The target was a DUF6881 domain-containing protein from Actinomycetes.

Target sequence: MTTRYYQRVRWLHDDPDDPVLLWAEVVDGWEVRKVDEFVDGHLVWADGEKESESTVLGTAPVPAPEEIAQKPQFLIKLVDRETFERVWQRALASGK

Starting nanobody (numbered sequentially, not by an antibody scheme): QVQLVETGGGLVQPGGSLRLSCTASGYTFSKFYMNWVRQAPGKGLEWLSGISRSGRYTYYVDSVKGRFTISRDNAKNTLYLQMNSLQPDDTAVYFCARDAWPPGLWGLGYWGQGTQVTVSS

Modelled complex:
């Protein structure tokens, strides 16, 4: 049985050089697509075949959403496929 | 190829200090989050500390807060862990780990061979 879900993690910090939103598609516990969103709105992305210079896919199982929710620096929300796909298409269109 | 090499382990008496180093090569060090994890004999991996790409944000598991300090020098491709007030329960193999996820999300990407830290009287 394959499990697939989409999440948005807000990372609480004030460094403009790190992303503030971390979007992920998770399949069977593995990150298969990701988009990092920065405070100025630019996006970087990765999938299993391509990646931008400033981000890559994780190479370990993604922690469960409830584990992420326990960390005070992160605010997690599960999102639907259509929401993730809009962000993904925006990232691809940015030319990165 | 990606390499992470830990050094600085050894035998120390309770209450002592050690400074671990992790030298990275084969990738752009400054673009990745870095972590320290350890494995005590017969136990699983325990995440200890993580650091943002710039080094401005650091995170610790409660058991090491105030005793351990993570830092990085991006010009030298080197990650550090200053360990103070060491106790026998800190005995473990210590690994540095590169992660594409922010500190505290426990992504176990590439990691090194480890360095042994033994705290014993």
């Amino acid at each position: 049985m394959t499990t697939r879900y989409y999440q948005r993690v807000r990372w609480l910090h004030d460094d403009p050089d790190d992303p503030v939103l971390l979007w992920a598609e998770v399949v069977d516990g593995w990150e298969v697509r990701k988009v990092d969103e920065f405070v100025d709105g630019h996006l970087v992305w990765a999938d299993g075949e391509k990646e931008s210079e400033s981000t890559v896919l994780g190479t370990a199982p993604v922690p469960a959403p409830e584990e992420i929710a326990q960390k005070p620096q992160f605010l997690i929300k599960l999102v639907d496929r259509e929401t993730f796909e809009r962000v993904w298409q925006r990232a691809l269109a940015s030319g990165k | 190829q990606v390499q992470l090499v830990e050094t600085g382990g050894g035998l120390v008496q309770p209450g002592g200090s050690l400074r671990l180093s992790c030298t990275a090569s084969g990738y752009t060090f400054s673009k990745f989050y870095m972590n320290w994890v350890r494995q005590a004999p017969g136990k699983g991996l325990e995440w200890l500390s993580g650091i943002s790409r710039s080094g401005r944000y650091t995170y610790y598991v409660d058991s090491v807060k105030g005793r351990f300090t993570i830092s990085r020098d991006n010009a030298k491709n080197t990650l550090y862990l200053q360990m103070n007030s060491l106790q026998p329960d800190d005995t473990a193999v210590y690994f540095c780990a590169r992660d594409a996820w922010p500190p505290g999300l426990w992504g176990l990407g590439y990691w090194g061979q480890g360095t042994q830290v033994t705290v014993s009287s």

All structures and effects on binding described here were predicted by computer, not measured.

## Variant 1: R56G

Arg56, in the binder's CDR2 loop, lay against target Asp15 and formed salt bridges with Asp15 and Asp17. Replacing it with glycine was predicted to weaken binding, so the starting design remained the template, the best design so far and the basis for the next mutation. The variant could not be placed reliably on the target. Losing a positive charge beside two carboxylates probably mattered, and glycine may also have loosened the loop.

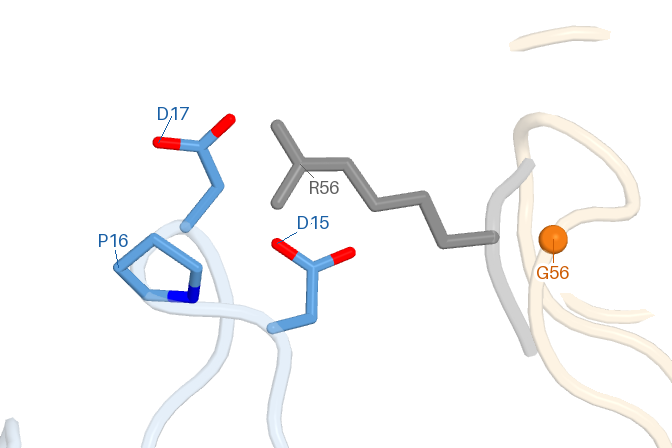
R56G beside target Asp15, Pro16 and Asp17, with the old side chain in gray, the new residue in orange and target residues in blue. The close-ups each come from a single predicted structure, whose polar contacts are dashed; the description keeps to bonds found in a majority of the models.

## Variant 2: P102N

In the binder's CDR3, Pro102 nestled against target Trp11, Leu22 and Phe74. With asparagine there, predicted affinity decreased sharply, and no trustworthy binding mode emerged. Those three target residues form a hydrophobic patch, where an amide would presumably give up its water without finding good hydrogen-bond partners.

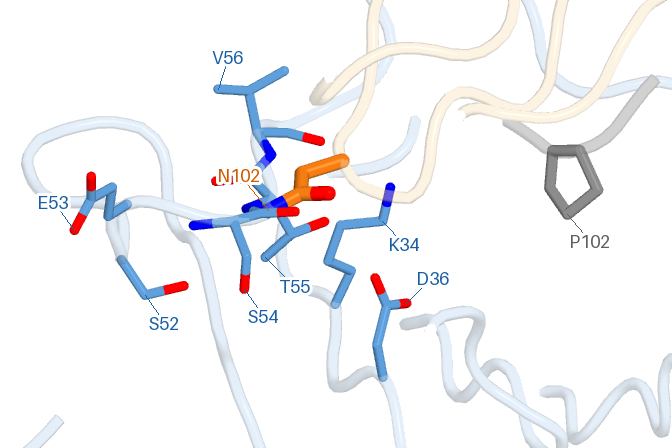
P102N overlaid on the template's pose, with target Lys34, Asp36 and Ser52 through Val56.

## Variant 3: A100E

Binder Ala100, also in CDR3, used its backbone to hydrogen-bond with target Lys34. The mutation to glutamate was computed to be unfavorable, and the variant's position was uncertain. A nearby lysine does not guarantee a salt bridge: the longer, charged side chain may have lacked room or pointed elsewhere.

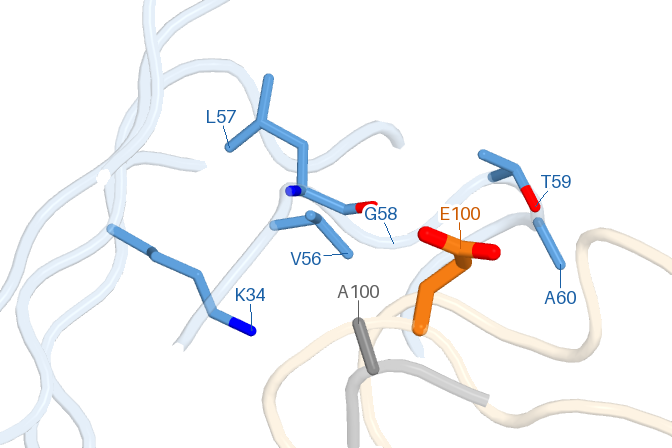
A100E superimposed on the template's pose, with target Lys34 and Val56 through Ala60.

## Variant 4: Y59W

Tryptophan replaced CDR2 Tyr59, which hydrogen-bonded to target Trp11 and rested against Gln73. This variant came out behind in the prediction, with no dependable structure of the complex. Tryptophan keeps the aromatic character but is bulkier and lacks the hydroxyl, so it probably could not reproduce tyrosine's hydrogen bond.

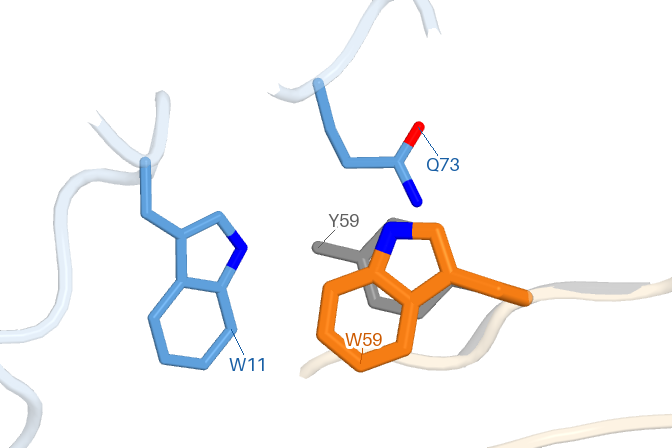
Y59W laid onto the template's pose, near target Trp11 and Gln73.

## Variant 5: Y57A

Tyr57 of CDR2 lay along target His13, Asp14 and Asp15, hydrogen-bonding to both the side chain and backbone of Asp14. Trimming it to alanine left predicted affinity essentially unchanged, and the template was kept. Ala57 only grazed Asp15, and binder Pro103 lost its backbone hydrogen bond to target Gln73. Tyrosine's contacts apparently brought little net benefit, perhaps because water could satisfy the same polar groups.

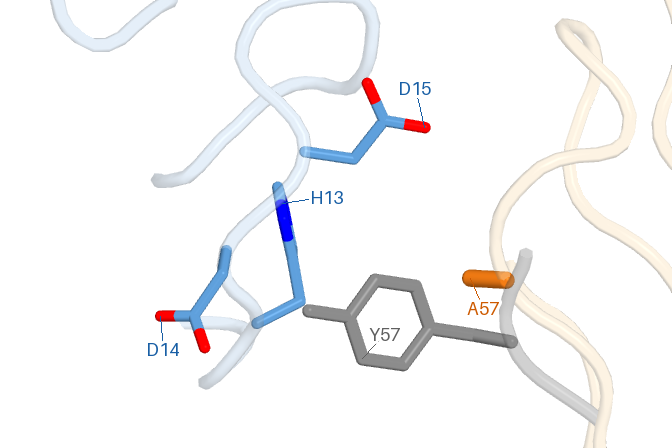
Y57A with target His13, Asp14 and Asp15.

## Variant 6: P103S

CDR3 Pro103 leaned on target Trp11 while its backbone hydrogen-bonded to Gln73. Serine in its place was predicted to destabilize the complex severely. The binding geometry was too uncertain to assign contacts. Proline's ring restricts the backbone, so a more flexible serine may have let the loop slip out of its binding shape.

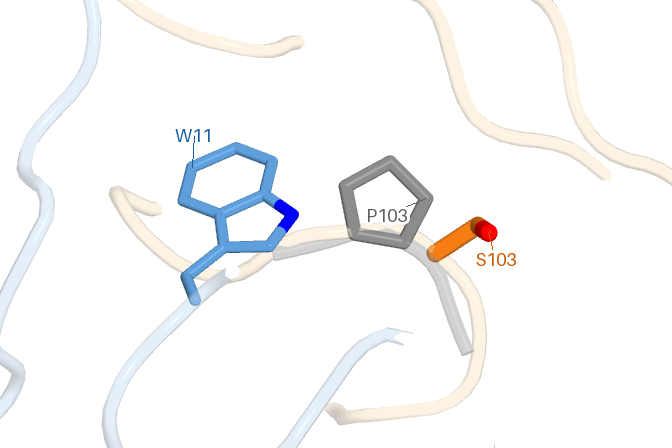
P103S next to target Trp11.

## Variant 7: R53L

Leucine was substituted for CDR2 Arg53, which made a salt bridge with target Asp18 and a hydrogen bond to the backbone of target Ser54. The variant came out about level in the prediction and was not carried forward.

Leu53 packed against Asp18 and hydrogen-bonded to it through the backbone, and binder Ser52 gained a hydrogen bond to the same aspartate. Meanwhile, binder Trp101 lost contact with target Pro61, and binder Pro103 its bond to target Gln73. The gains around Asp18 may have offset the losses.

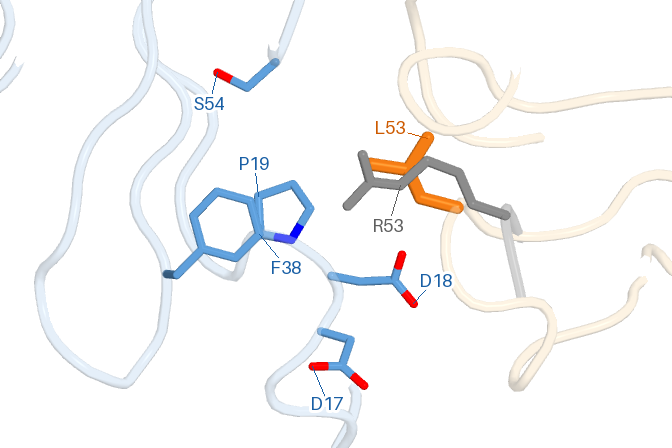
R53L among target Asp17, Asp18, Pro19, Phe38 and Ser54.

## Variant 8: P102I

Binder Pro102, seated on target Trp11, Leu22 and Phe74, was this time changed to isoleucine. The result fell far behind the template in the prediction and had no well-defined pose. Since polar and nonpolar replacements both fared badly, the site seemed to depend on proline's compact ring or backbone constraint as well as its hydrophobicity.

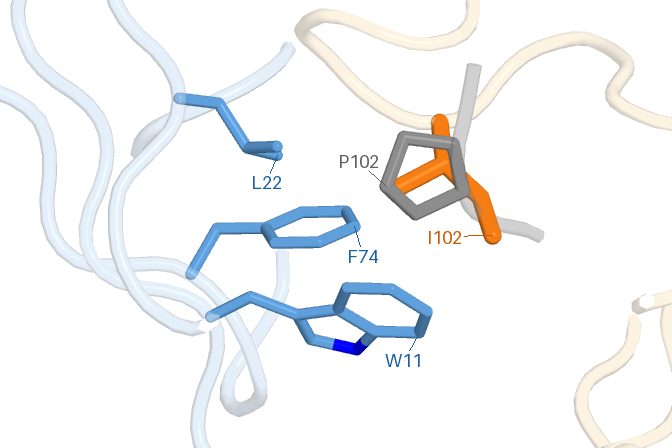
P102I with target Trp11, Leu22 and Phe74.

## Variant 9: K31S

In CDR1, Lys31 lay against target Glu53 and hydrogen-bonded to its backbone. Shortening it to serine was predicted to weaken binding greatly, leaving the nanobody's placement in doubt. Serine probably lacked the reach to keep those contacts, and it offered no positive charge to an acidic stretch of the target.

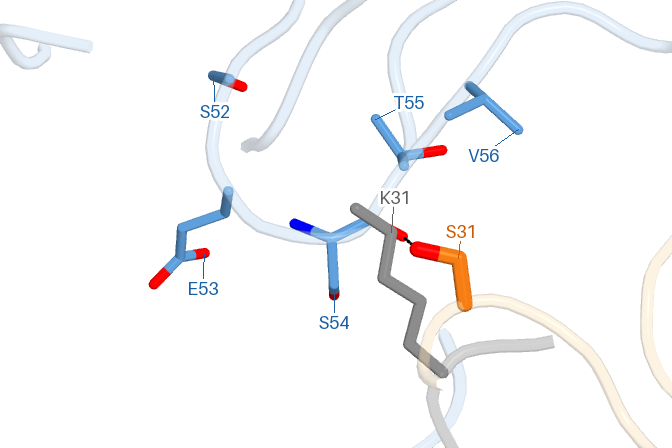
K31S alongside target Ser52 through Val56.

## Variant 10: G104E

Gly104 of CDR3 only brushed target Lys71, Gln73 and Phe74. Introducing glutamate was computed to be highly unfavorable, and no convincing complex resulted. Despite the nearby lysine, a carboxylate may have been costly to bury beside the ring of Phe74.

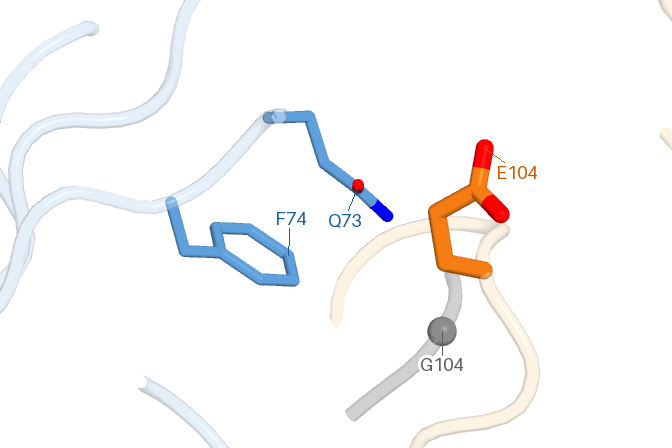
G104E near target Gln73 and Phe74.

## Variant 11: G104R

The same binder glycine, in light contact with target Lys71, Gln73 and Phe74, became arginine. Predicted affinity decreased steeply, again without a reliable pose. With both charges disfavored, the likelier problem was fitting any long, charged side chain into this spot.

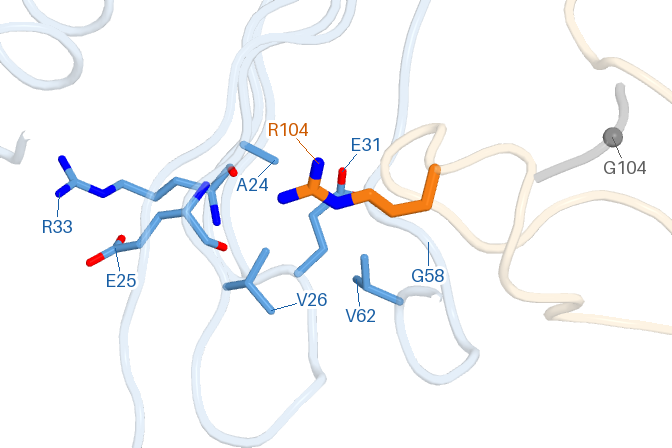
G104R placed onto the template's pose, with target residues including Glu25, Glu31, Arg33 and Val62.

## Variant 12: Y33L

CDR1 Tyr33, which packed against target Trp11, was exchanged for leucine. The mutation was predicted to destabilize the complex greatly, and its new contacts could not be established. A shorter, branched side chain probably could not match the fit of a flat ring against the tryptophan.

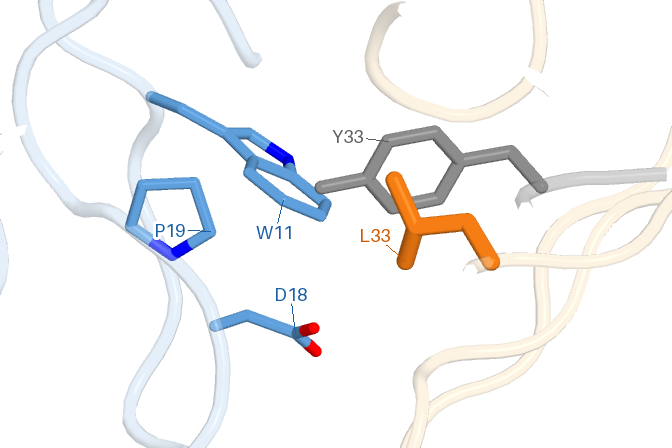
Y33L with target Trp11, Asp18 and Pro19.

## Variant 13: Y57I

Isoleucine replaced binder Tyr57, which ran along target His13 through Asp15 and hydrogen-bonded to Asp14. Predicted affinity increased greatly, and this variant became the template.

Ile57 gave up Asp14, stayed against His13 and Asp15, and reached target Trp11. Elsewhere, binder Lys31 gained a salt bridge with target Glu51. Because alanine had made little difference, the gain probably came from what isoleucine added: a branched, nonpolar surface that fitted against Trp11.

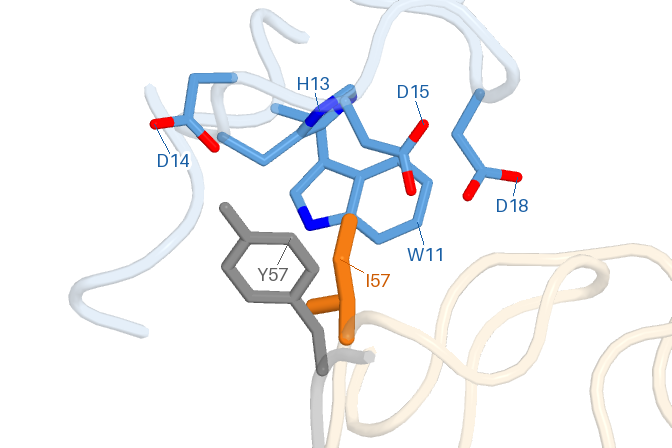
Y57I among target Trp11, His13, Asp14, Asp15 and Asp18.

## Variant 14: G104P

On the Y57I template, proline replaced binder Gly104, which skimmed target Lys71, Gln73 and Phe74. This was predicted to strengthen binding, making Y57I/G104P the template.

Pro104 packed against all three residues. Its compact, uncharged ring probably filled space that glutamate and arginine could not use, and may have stiffened CDR3. Binder Pro103 eased away from target Trp11. In CDR2, Arg53 lost its salt bridge with target Asp18, while binder Ser54 switched its hydrogen bond from target Asp15 to Asp18.

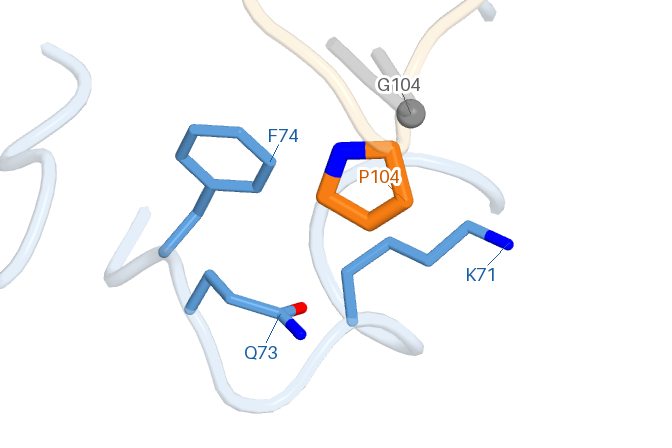
G104P with target Lys71, Gln73 and Phe74.

## Variant 15: I57N

In the new template, binder Ile57 contacted target Trp11, His13, Asp15 and Asp18. Asparagine, similar in size but polar, came out far behind in the prediction. Asn57 hydrogen-bonded to Asp18 but lost isoleucine's packing, apparently a poor trade. Binder Tyr110 also left target Thr59, although binder Ser54 regained its bond to target Asp15 and binder Ala100 met target Val56.

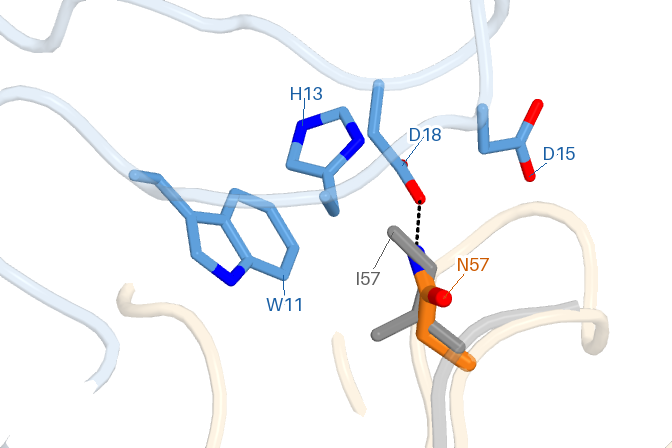
I57N beside target Trp11, His13, Asp15 and Asp18.

## Variant 16: L105K

CDR3 Leu105 sat among target Pro63, Ile68, Lys71 and Phe74. A lysine there was computed to be unfavorable. Lys105 kept contact with Pro63 and hydrogen-bonded to the backbone of target Pro61, but left the other three residues. Its charged tip probably turned away from a largely nonpolar site that already held a lysine. Contacts also shifted across all three binder loops, so the cost may not have been purely local.

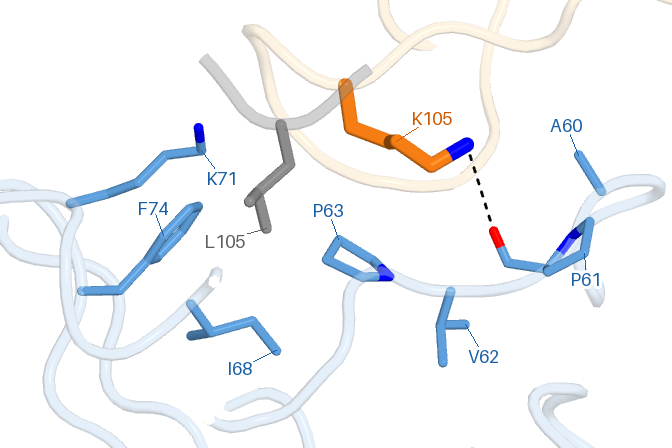
L105K with target Ala60 through Pro63, Ile68, Lys71 and Phe74.

## Variant 17: Y33W

Binder Tyr33, still resting on target Trp11, was enlarged to tryptophan. Predicted affinity decreased. Yet Trp33 retained Trp11, reached target Pro19 and hydrogen-bonded to Asp18, so its own contacts did not explain the result. The larger ring may have disturbed its neighbors: binder Arg53 moved its salt bridge from target Asp36 to Asp18, binder Ser54 lost its bond to Asp18, and binder Lys31 lifted off target Val56.

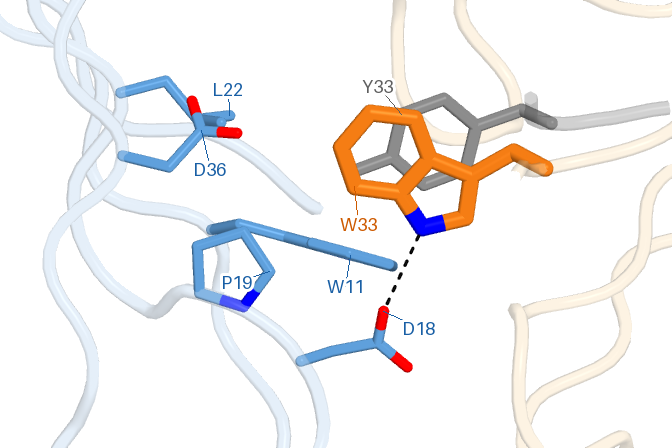
Y33W among target Trp11, Asp18, Pro19, Leu22 and Asp36.

## Variant 18: I57S

Serine took the place of binder Ile57, which lay against target Trp11, His13, Asp15 and Asp18. The mutation was predicted to weaken binding sharply. Ser57 made no lasting contact with the target, and binder Arg53 and Ser54 changed aspartate partners. Like asparagine, serine pointed to nonpolar packing as the likely source of isoleucine's advantage.

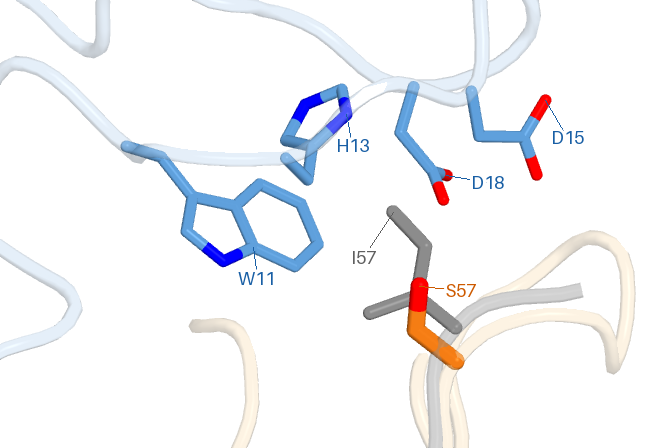
I57S near target Trp11, His13, Asp15 and Asp18.

## Variant 19: P103S

P103S was tried again in the Y57I/G104P template, where binder Pro103 made only glancing contact with target Trp11 and Phe74. It was computed to be strongly unfavorable. Ser103 just brushed Phe74, and among other shifts, binder Trp101 lost its packing on target Ala60 and Pro61. The large penalty in both backgrounds suggested that this proline mainly shaped the loop and positioned its neighbors.

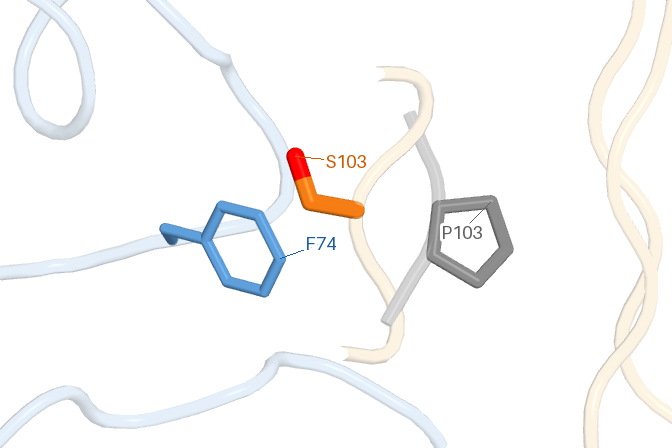
P103S beside target Phe74.

## What the predictions favored

The best design overall was Y57I/G104P, which came out far ahead of the starting nanobody in the prediction and had a confidently modelled interface.

Final sequence: QVQLVETGGGLVQPGGSLRLSCTASGYTFSKFYMNWVRQAPGKGLEWLSGISRSGRITYYVDSVKGRFTISRDNAKNTLYLQMNSLQPDDTAVYFCARDAWPPPLWGLGYWGQGTQVTVSS

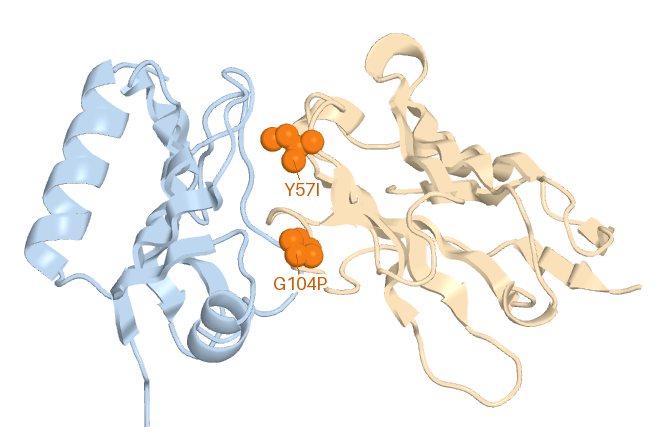
The final complex, with the target in pale blue, the binder in pale orange and the Y57I/G104P side chains as orange spheres.

The predictions favored closely fitted, nonpolar side chains around target Trp11 and Phe74. On the binder, that meant isoleucine at 57, prolines at 102, 103 and 104, and leucine at 105. Tyrosine was preferred at binder positions 33 and 59, both touching Trp11. Binder Trp101 covered target Gly58 and Ala60 through Pro63, but its importance was never tested by mutation.

At the target's acidic margins, the predictions favored keeping long, positive side chains: binder Lys31 by target Glu53, and binder Arg56 by target Asp15 and Asp17. Binder position 53 was more tolerant, accepting arginine or leucine in the starting design.

The changes to avoid, as computed, were glutamate at binder position 100, long charged side chains at 104 or 105, small polar residues at 57, tryptophan at 33 or 59, leucine at 33, and the loss of Pro102 or Pro103. New hydrogen bonds did not make up for lost nonpolar packing in these predictions.